The target, a flavodoxin-like domain-containing protein, poses a problem of mixed chemistry. At the binding site, a helix bearing glutamates and a tyrosine lies beside a largely hydrophobic strand. A binder must cover the nonpolar surface while leaving charged groups and backbone amides with partners, whether protein or water. The binder here is a nanobody of 116 residues. All structures and outcomes below are model predictions, not experimental results.

Target sequence: MKVAVVYESTRGRTKAMAEAIYESVISTGAECVIFDAREFPGIDDICALALGSSTRMKRTLPMVKRLLSELPALNGLPAAAFGSYGWSGEAPDEIADRLKDLGASLIEGKPIKAKDYPSDSILDECRALGTKLASRCQ

Starting nanobody: QLQLVESGGGLVQAGGSMRLSCAASGSIYDYRVGWHRQAPGKQRELVAAIVFRSTYYDDSVKGRFTISRDNTKNTVYLQMNSLKVEDTAVYYCARADLSYPGYDYWGQGTQVTVSS

The predicted pose of the binder on its target:
Amino acid sequence: MKVAVVYESTRGRTKAMAEAIYESVISTGAECVIFDAREFPGIDDICALALGSSTRMKRTLPMVKRLLSELPALNGLPAAAFGSYGWSGEAPDEIADRLKDLGASLIEGKPIKAKDYPSDSILDECRALGTKLASRCQ
Amino acid sequence: QLQLVESGGGLVQAGGSMRLSCAASGSIYDYRVGWHRQAPGKQRELVAAIVFRSTYYDDSVKGRFTISRDNTKNTVYLQMNSLKVEDTAVYYCARADLSYPGYDYWGQGTQVTVSS
């Protein structure tokens, strides 16, 4: 079983956050896969999910929004939301709310958000999230 | 079809240095690339890997070997310093699609022989 990191990004900012999560999971020795949301095959054979989206027009990007509408009941799957924003960061909150409604176990009290390009401090939060997700696959 | 071509192997004296190259026929940034080695009678083992901004080194080579990547040339390098006889092996470059946990393409291998 493996951690899945799934993202939709317009300018590579949310992608950088996803990469940091992925790198951290791998550094623990856990298995991890990373997908653009357009290519994510589903939650079969995963033990934790990180799902991220940039915010555009105060909303979650289209492919993550579609993915959320197609997900089955998550039955306590450890999960977290993340994403970047330029003006406001509604997308990660929308993702977290939907994951909770689907029955996920949110492992962070609130989503990780980066204004513009993620700072080193924000990337460290993403790495800490990766470590927490990996621990749920043990 | 993606191709990986290793080069740079050969004979070197213990304490010497050598650089291996892995030239890919396509883009490599969004993949995990690893150098593996197989000594006679032993199983293939991961030596070093690079993904995004992170590197991994087996404890036996840490501090002596450096993996790096040139995305404009689609090439991954393994700089090997302070070589030991125990480093003698066929070295293979391999690439993993990040949607899968394993390596999916392997080069033909290049021999590295370290003489005392």

Residues are numbered sequentially along each chain, not by an antibody scheme. At the start, the nanobody's CDR1 and CDR2 loops face the target helix around Glu19, Tyr22 and Glu23, while CDR3 lies along the target strand at Ile34 and Phe35. Every mutation is in the binder, and each candidate is built on and compared with the baseline, the best design so far.

## Candidate 1: Ser99→Thr

Introducing Ser99→Thr into CDR3 raises the predicted affinity. Both side chains rest against target Phe35, and binder Pro101 gains a contact with target Lys2. Threonine keeps the hydroxyl and adds a methyl group, which may fit the aromatic ring more closely or steady the loop. This candidate becomes the baseline.

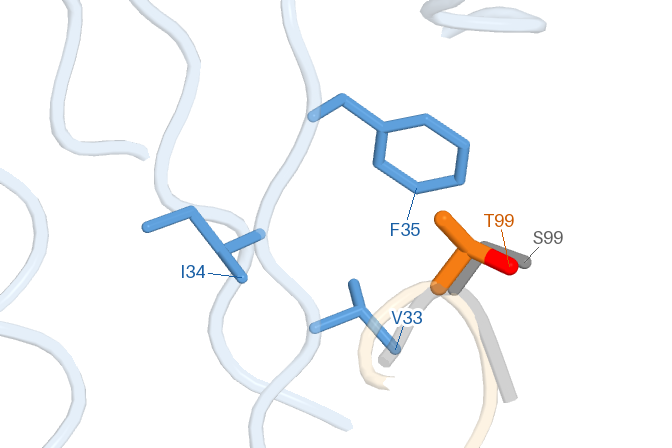
Ser99→Thr beside target Val33, Ile34 and Phe35, with the old side chain gray, the new one orange and target residues blue. The close-ups each come from a single predicted structure, whose polar contacts are dashed; only those that persist from model to model count as bonds in the text.

## Candidate 2: Phe52→Leu and Pro101→Val

With Phe52→Leu in CDR2 and Pro101→Val in CDR3, predicted binding improves greatly. Phe52 lay against target Glu19, Tyr22 and Glu23, whereas the smaller leucine touches only the glutamates. Val101 meets target Lys2 and Glu31, as proline did.

Elsewhere, binder Val51 reaches target Ile26, binder Tyr56 reaches target Ser27, and binder Ser54 adds a backbone hydrogen bond to target Glu23. Binder Asp30 loses a salt bridge to target Lys15 but also escapes the like charge of target Glu19. The nanobody seems to settle differently along the helix, though neither mutation can be credited alone. Both are carried forward.

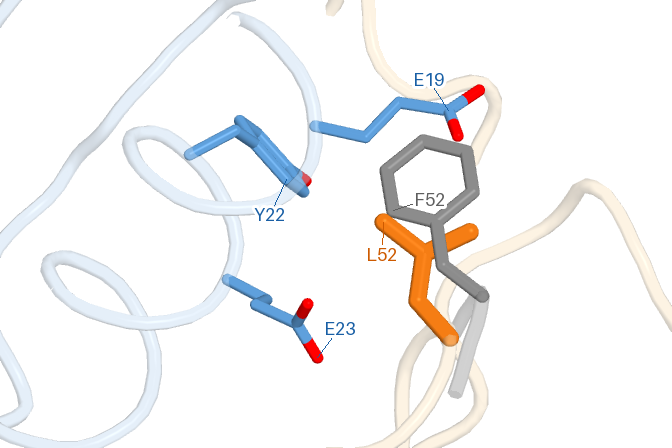
Phe52→Leu beside target Glu19, Tyr22 and Glu23.

## Candidate 3: Tyr100→Ser

It would seem that Tyr100→Ser in CDR3 leaves the computed affinity higher. Tyrosine only grazed target Val33, and serine only grazes target Cys32 and Val33, so the contacts do not explain the gain. Perhaps a large ring with so little to bury merely encumbers the loop. Ser100 joins the baseline.

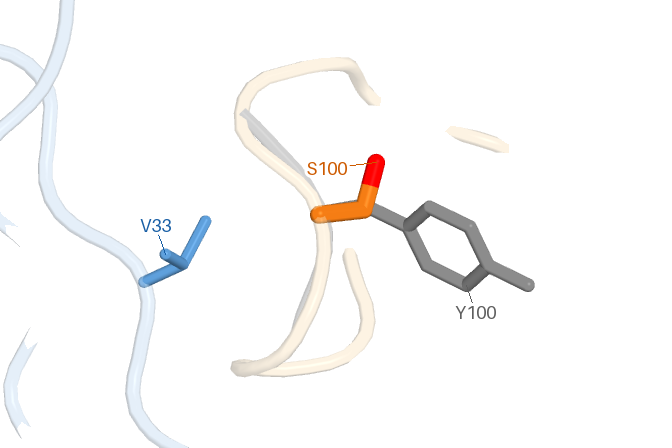
Tyr100→Ser beside target Val33.

## Candidate 4: Leu52→Asp and Leu98→Ile

Introducing Leu52→Asp and Leu98→Ile lowers the predicted affinity sharply, and the binder can no longer be placed reliably. In the baseline, Leu52 touches target Glu19 and Glu23, which would probably repel an aspartate. Leu98, in CDR3, lies against target Tyr22 and Ile34, where a change in branching could spoil the fit. Either mutation may be responsible, and neither is kept.

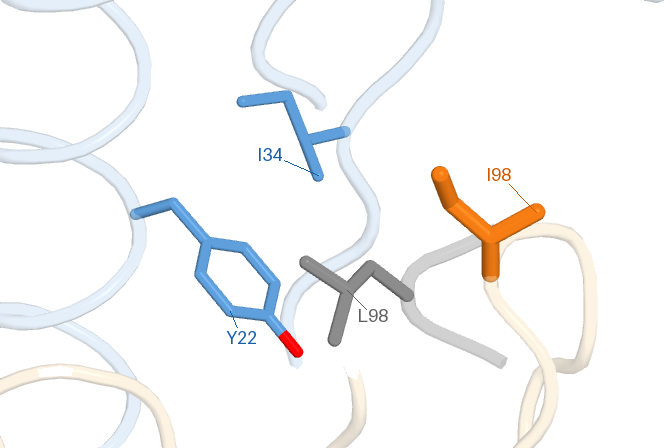
Leu98→Ile, laid onto the baseline pose, beside target Tyr22 and Ile34.

## Candidate 5: Arg32→Ser

With Arg32→Ser in CDR1, modelled binding is much weaker, and no convincing bound arrangement emerges. The baseline arginine hydrogen-bonds to target Tyr22 and leans on target Ile26, combining a polar tip with a long aliphatic stem. Serine is presumably too short to do either job. Arg32 stays.

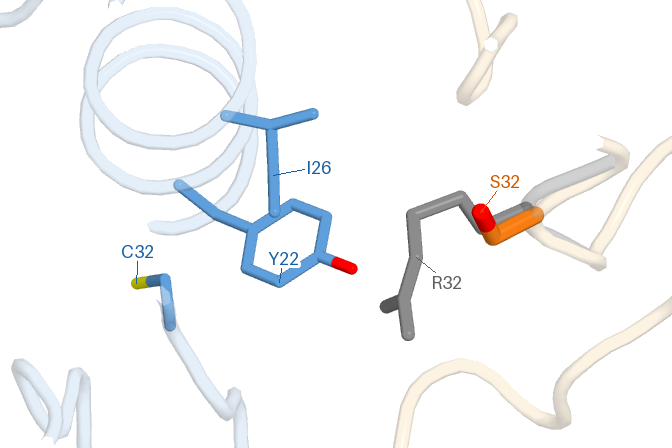
Arg32→Ser, superimposed on the baseline pose, near target Tyr22, Ile26 and Cys32.

## Candidate 6: Arg53→Ser and Thr99→Val

Together, Arg53→Ser in CDR2 and Thr99→Val appear to leave the expected affinity far lower. Arg53 made a backbone hydrogen bond to target Glu23, and serine still hydrogen-bonds to that residue. Valine, like threonine, touches target Phe35. These similar contacts do not account for the loss. Valine has nearly threonine's shape but lacks its hydroxyl, while serine removes a positive charge near an acidic helix, and either could matter. The baseline stands.

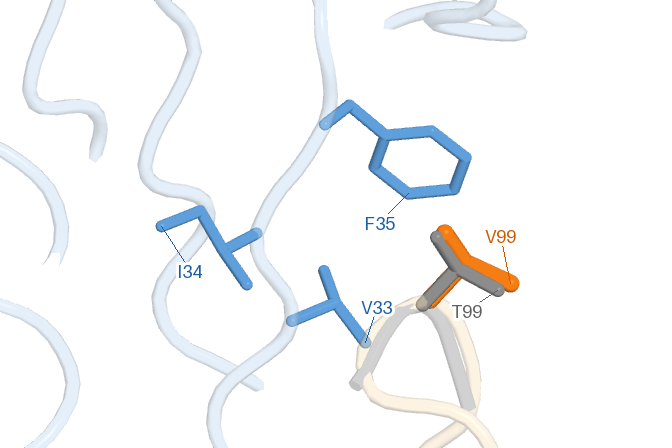
Thr99→Val beside target Val33, Ile34 and Phe35.

## Candidate 7: Val51→Thr and Val101→Leu

Introducing Val51→Thr and Val101→Leu greatly lowers the predicted affinity and leaves the binder's position uncertain. Val51, in CDR2, sits against target Tyr22, Glu23 and Ile26, where threonine might bury a hydroxyl without a partner. Val101 meets target Lys2 and Glu31, which the longer leucine might crowd. The effects cannot be separated, and both mutations are dropped.

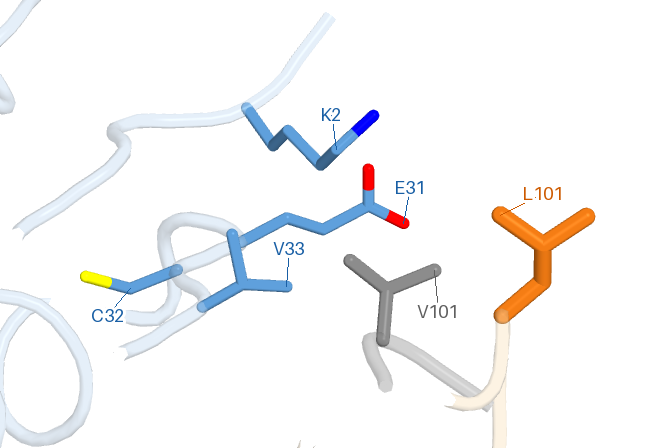
Val101→Leu, laid onto the baseline pose, near target Lys2, Glu31, Cys32 and Val33.

## Candidate 8: Thr99→Ile

With Thr99→Ile, computed binding falls far below the baseline. Contact with target Phe35 persists, so touching the ring is evidently not enough. Isoleucine preserves threonine's β-branch but replaces the hydroxyl with an ethyl group, which suggests that the position needs polarity, small size or both. Thr99 is retained.

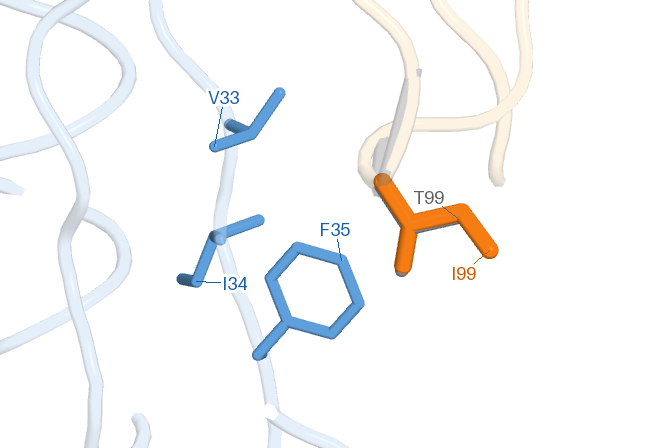
Thr99→Ile beside target Val33, Ile34 and Phe35.

## Candidate 9: Leu52→Lys

It would seem that Leu52→Lys leaves the predicted affinity about where it was. Lysine maintains leucine's contacts with target Glu19 and Glu23 and adds a salt bridge to Glu19. However, binder Arg53 and Ser54 lose their backbone hydrogen bonds to target Glu23. The gain and the losses plausibly cancel, and the baseline keeps Leu52.

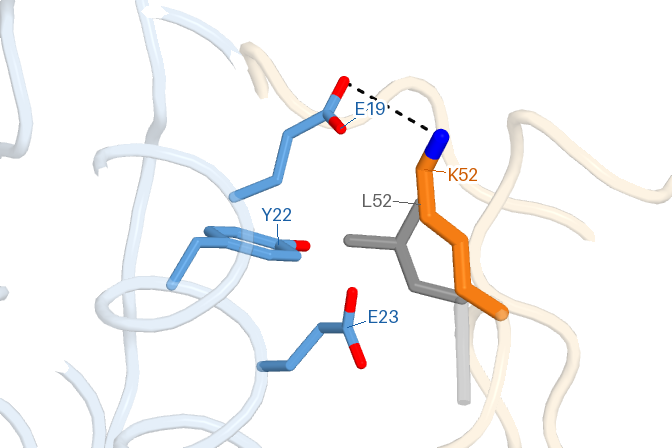
Leu52→Lys beside target Glu19, Tyr22 and Glu23.

## Candidate 10: Arg53→Asn and Thr99→Phe

Introducing Arg53→Asn and Thr99→Phe lowers the modelled affinity steeply, with no dependable structure for the complex. The baseline has a backbone hydrogen bond from Arg53 to target Glu23, and Thr99 against target Phe35. Aromatic rings can pair favorably, but there may be no room for another here, and the loss of arginine may also contribute. Neither mutation is adopted.

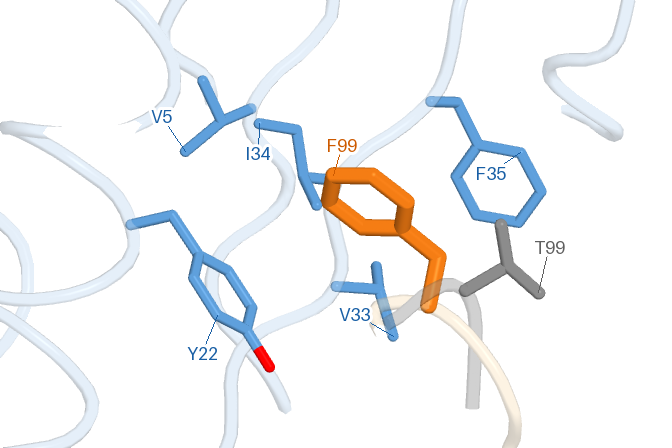
Thr99→Phe, superimposed on the baseline pose, with target Val5, Tyr22, Val33, Ile34 and Phe35.

## Candidate 11: Arg32→Gly and Ser100→Phe

With Arg32→Gly and Ser100→Phe, predicted binding is far weaker, and the binder finds no well-defined seat. Glycine has no side chain to replace arginine's contacts with target Tyr22 and Ile26. Phenylalanine restores a ring where serine just brushes target Cys32 and Val33. Earlier single mutations make both changes suspect, and the baseline is unaltered.

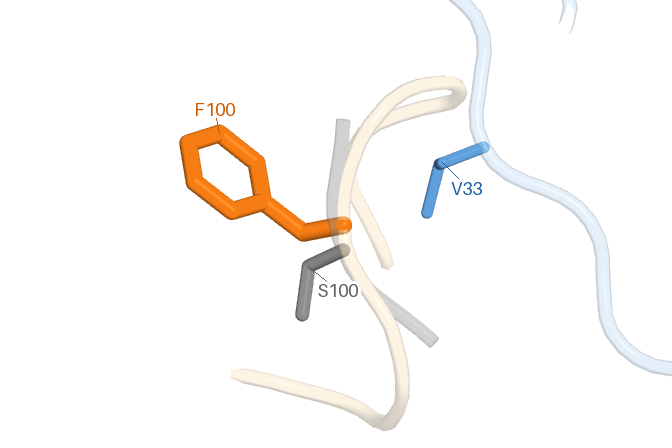
Ser100→Phe, laid onto the baseline pose, beside target Val33.

## Candidate 12: Thr99→Trp

Thr99→Trp appears to leave the computed affinity much lower. Tryptophan still meets target Phe35, so no lost contact explains the result. As with isoleucine, a larger and more hydrophobic side chain seems a poor substitute for a compact one bearing a hydroxyl. The mutation is discarded.

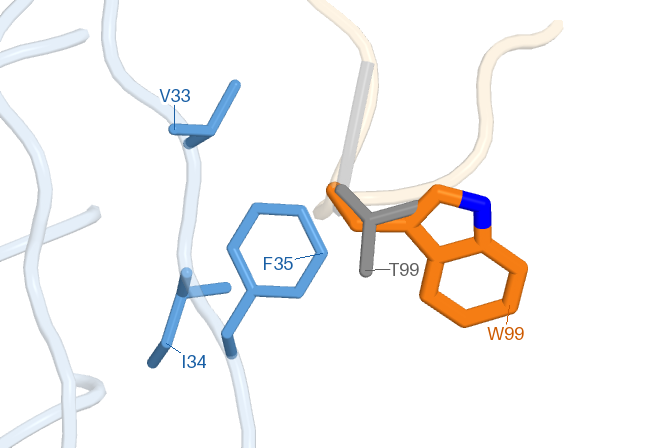
Thr99→Trp beside target Val33, Ile34 and Phe35.

## Candidate 13: Ser100→Glu

Introducing Ser100→Glu lowers the expected affinity. Glutamate, like serine, hardly reaches target Cys32 and Val33, yet binder Arg53 and Ser54 lose their backbone hydrogen bonds to target Glu23. Added length or charge in CDR3 may shift the nanobody enough to disturb CDR2. Ser100 remains.

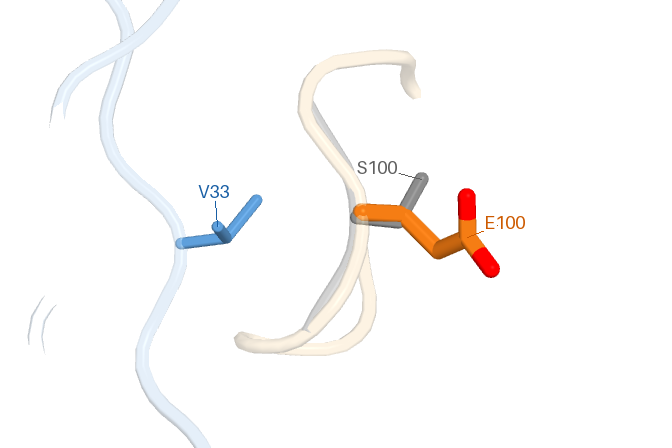
Ser100→Glu beside target Val33.

## Candidate 14: Arg53→Leu and Leu98→Tyr

With Arg53→Leu and Leu98→Tyr, modelled binding weakens greatly, and the bound geometry is unresolved. Tyrosine may be too large for the space Leu98 fills against target Tyr22 and Ile34. Leucine at position 53 could in principle keep the backbone hydrogen bond to target Glu23, but it gives up the positive charge. The cause is ambiguous, and both mutations are set aside.

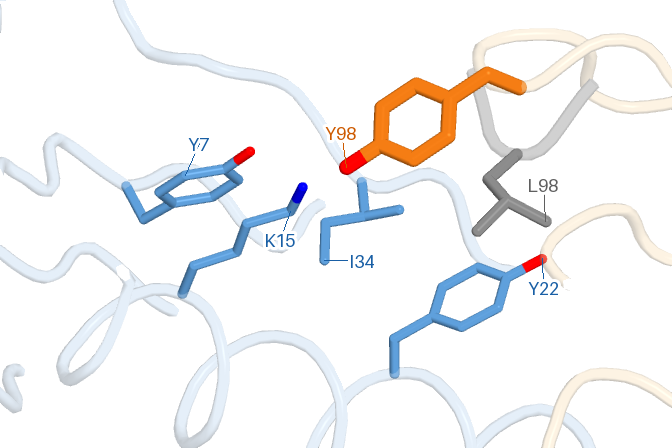
Leu98→Tyr, superimposed on the baseline pose, with target Tyr7, Lys15, Tyr22 and Ile34.

## Candidate 15: Leu98→Ile

It would seem that Leu98→Ile alone leaves the predicted affinity far lower. Isoleucine retains the contacts with target Tyr22 and Ile34, including the backbone-to-backbone hydrogen bond with Ile34, but binder Ser54 loses its backbone hydrogen bond to target Glu23. Because the side chains are isomers, shape is the likely cause: branching nearer the backbone may alter how the nanobody sits. This mutation could thus explain much of the loss in candidate 4, leaving the effect of Asp52 unknown. Leu98 stays.

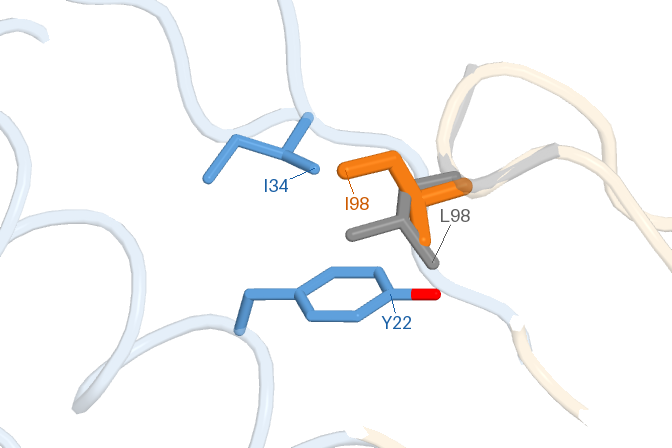
Leu98→Ile beside target Tyr22 and Ile34.

## What the target asks of a binder

The best design is candidate 3, which carries Phe52→Leu, Ser99→Thr, Tyr100→Ser and Pro101→Val. It is predicted to bind far better than the starting nanobody, and its interface is modelled with moderate confidence.

Final nanobody: QLQLVESGGGLVQAGGSMRLSCAASGSIYDYRVGWHRQAPGKQRELVAAIVLRSTYYDDSVKGRFTISRDNTKNTVYLQMNSLKVEDTAVYYCARADLTSVGYDYWGQGTQVTVSS

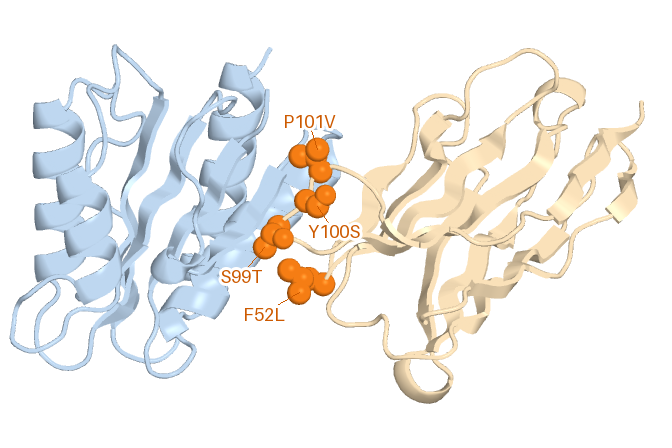
The whole final complex, with the target pale blue, the binder pale orange and side chains that differ from the start shown as orange spheres.

Along the target helix, the predictions favor a long arginine at binder position 32, reaching target Tyr22 and Ile26, with the binder's compact Val51 against the same residues. At position 52, leucine and lysine serve about equally beside the target glutamates. Binder Arg53 and Ser54 hydrogen-bond to target Glu23, while binder Tyr56 covers target Ser27 through Gly29. Val51 and Arg53 change only in double mutants, so their individual requirements remain uncertain.

Along the target strand, the predictions favor leucine at binder position 98, with its backbone paired to target Ile34, and threonine at 99 against target Phe35. A small serine suits position 100, and valine at 101 is compatible with target Lys2 and Glu31, although its benefit is never isolated. They disfavor shortening binder Arg32, moving the branch of Leu98, placing larger hydrophobic groups at 99, and putting bulk or negative charge at 100.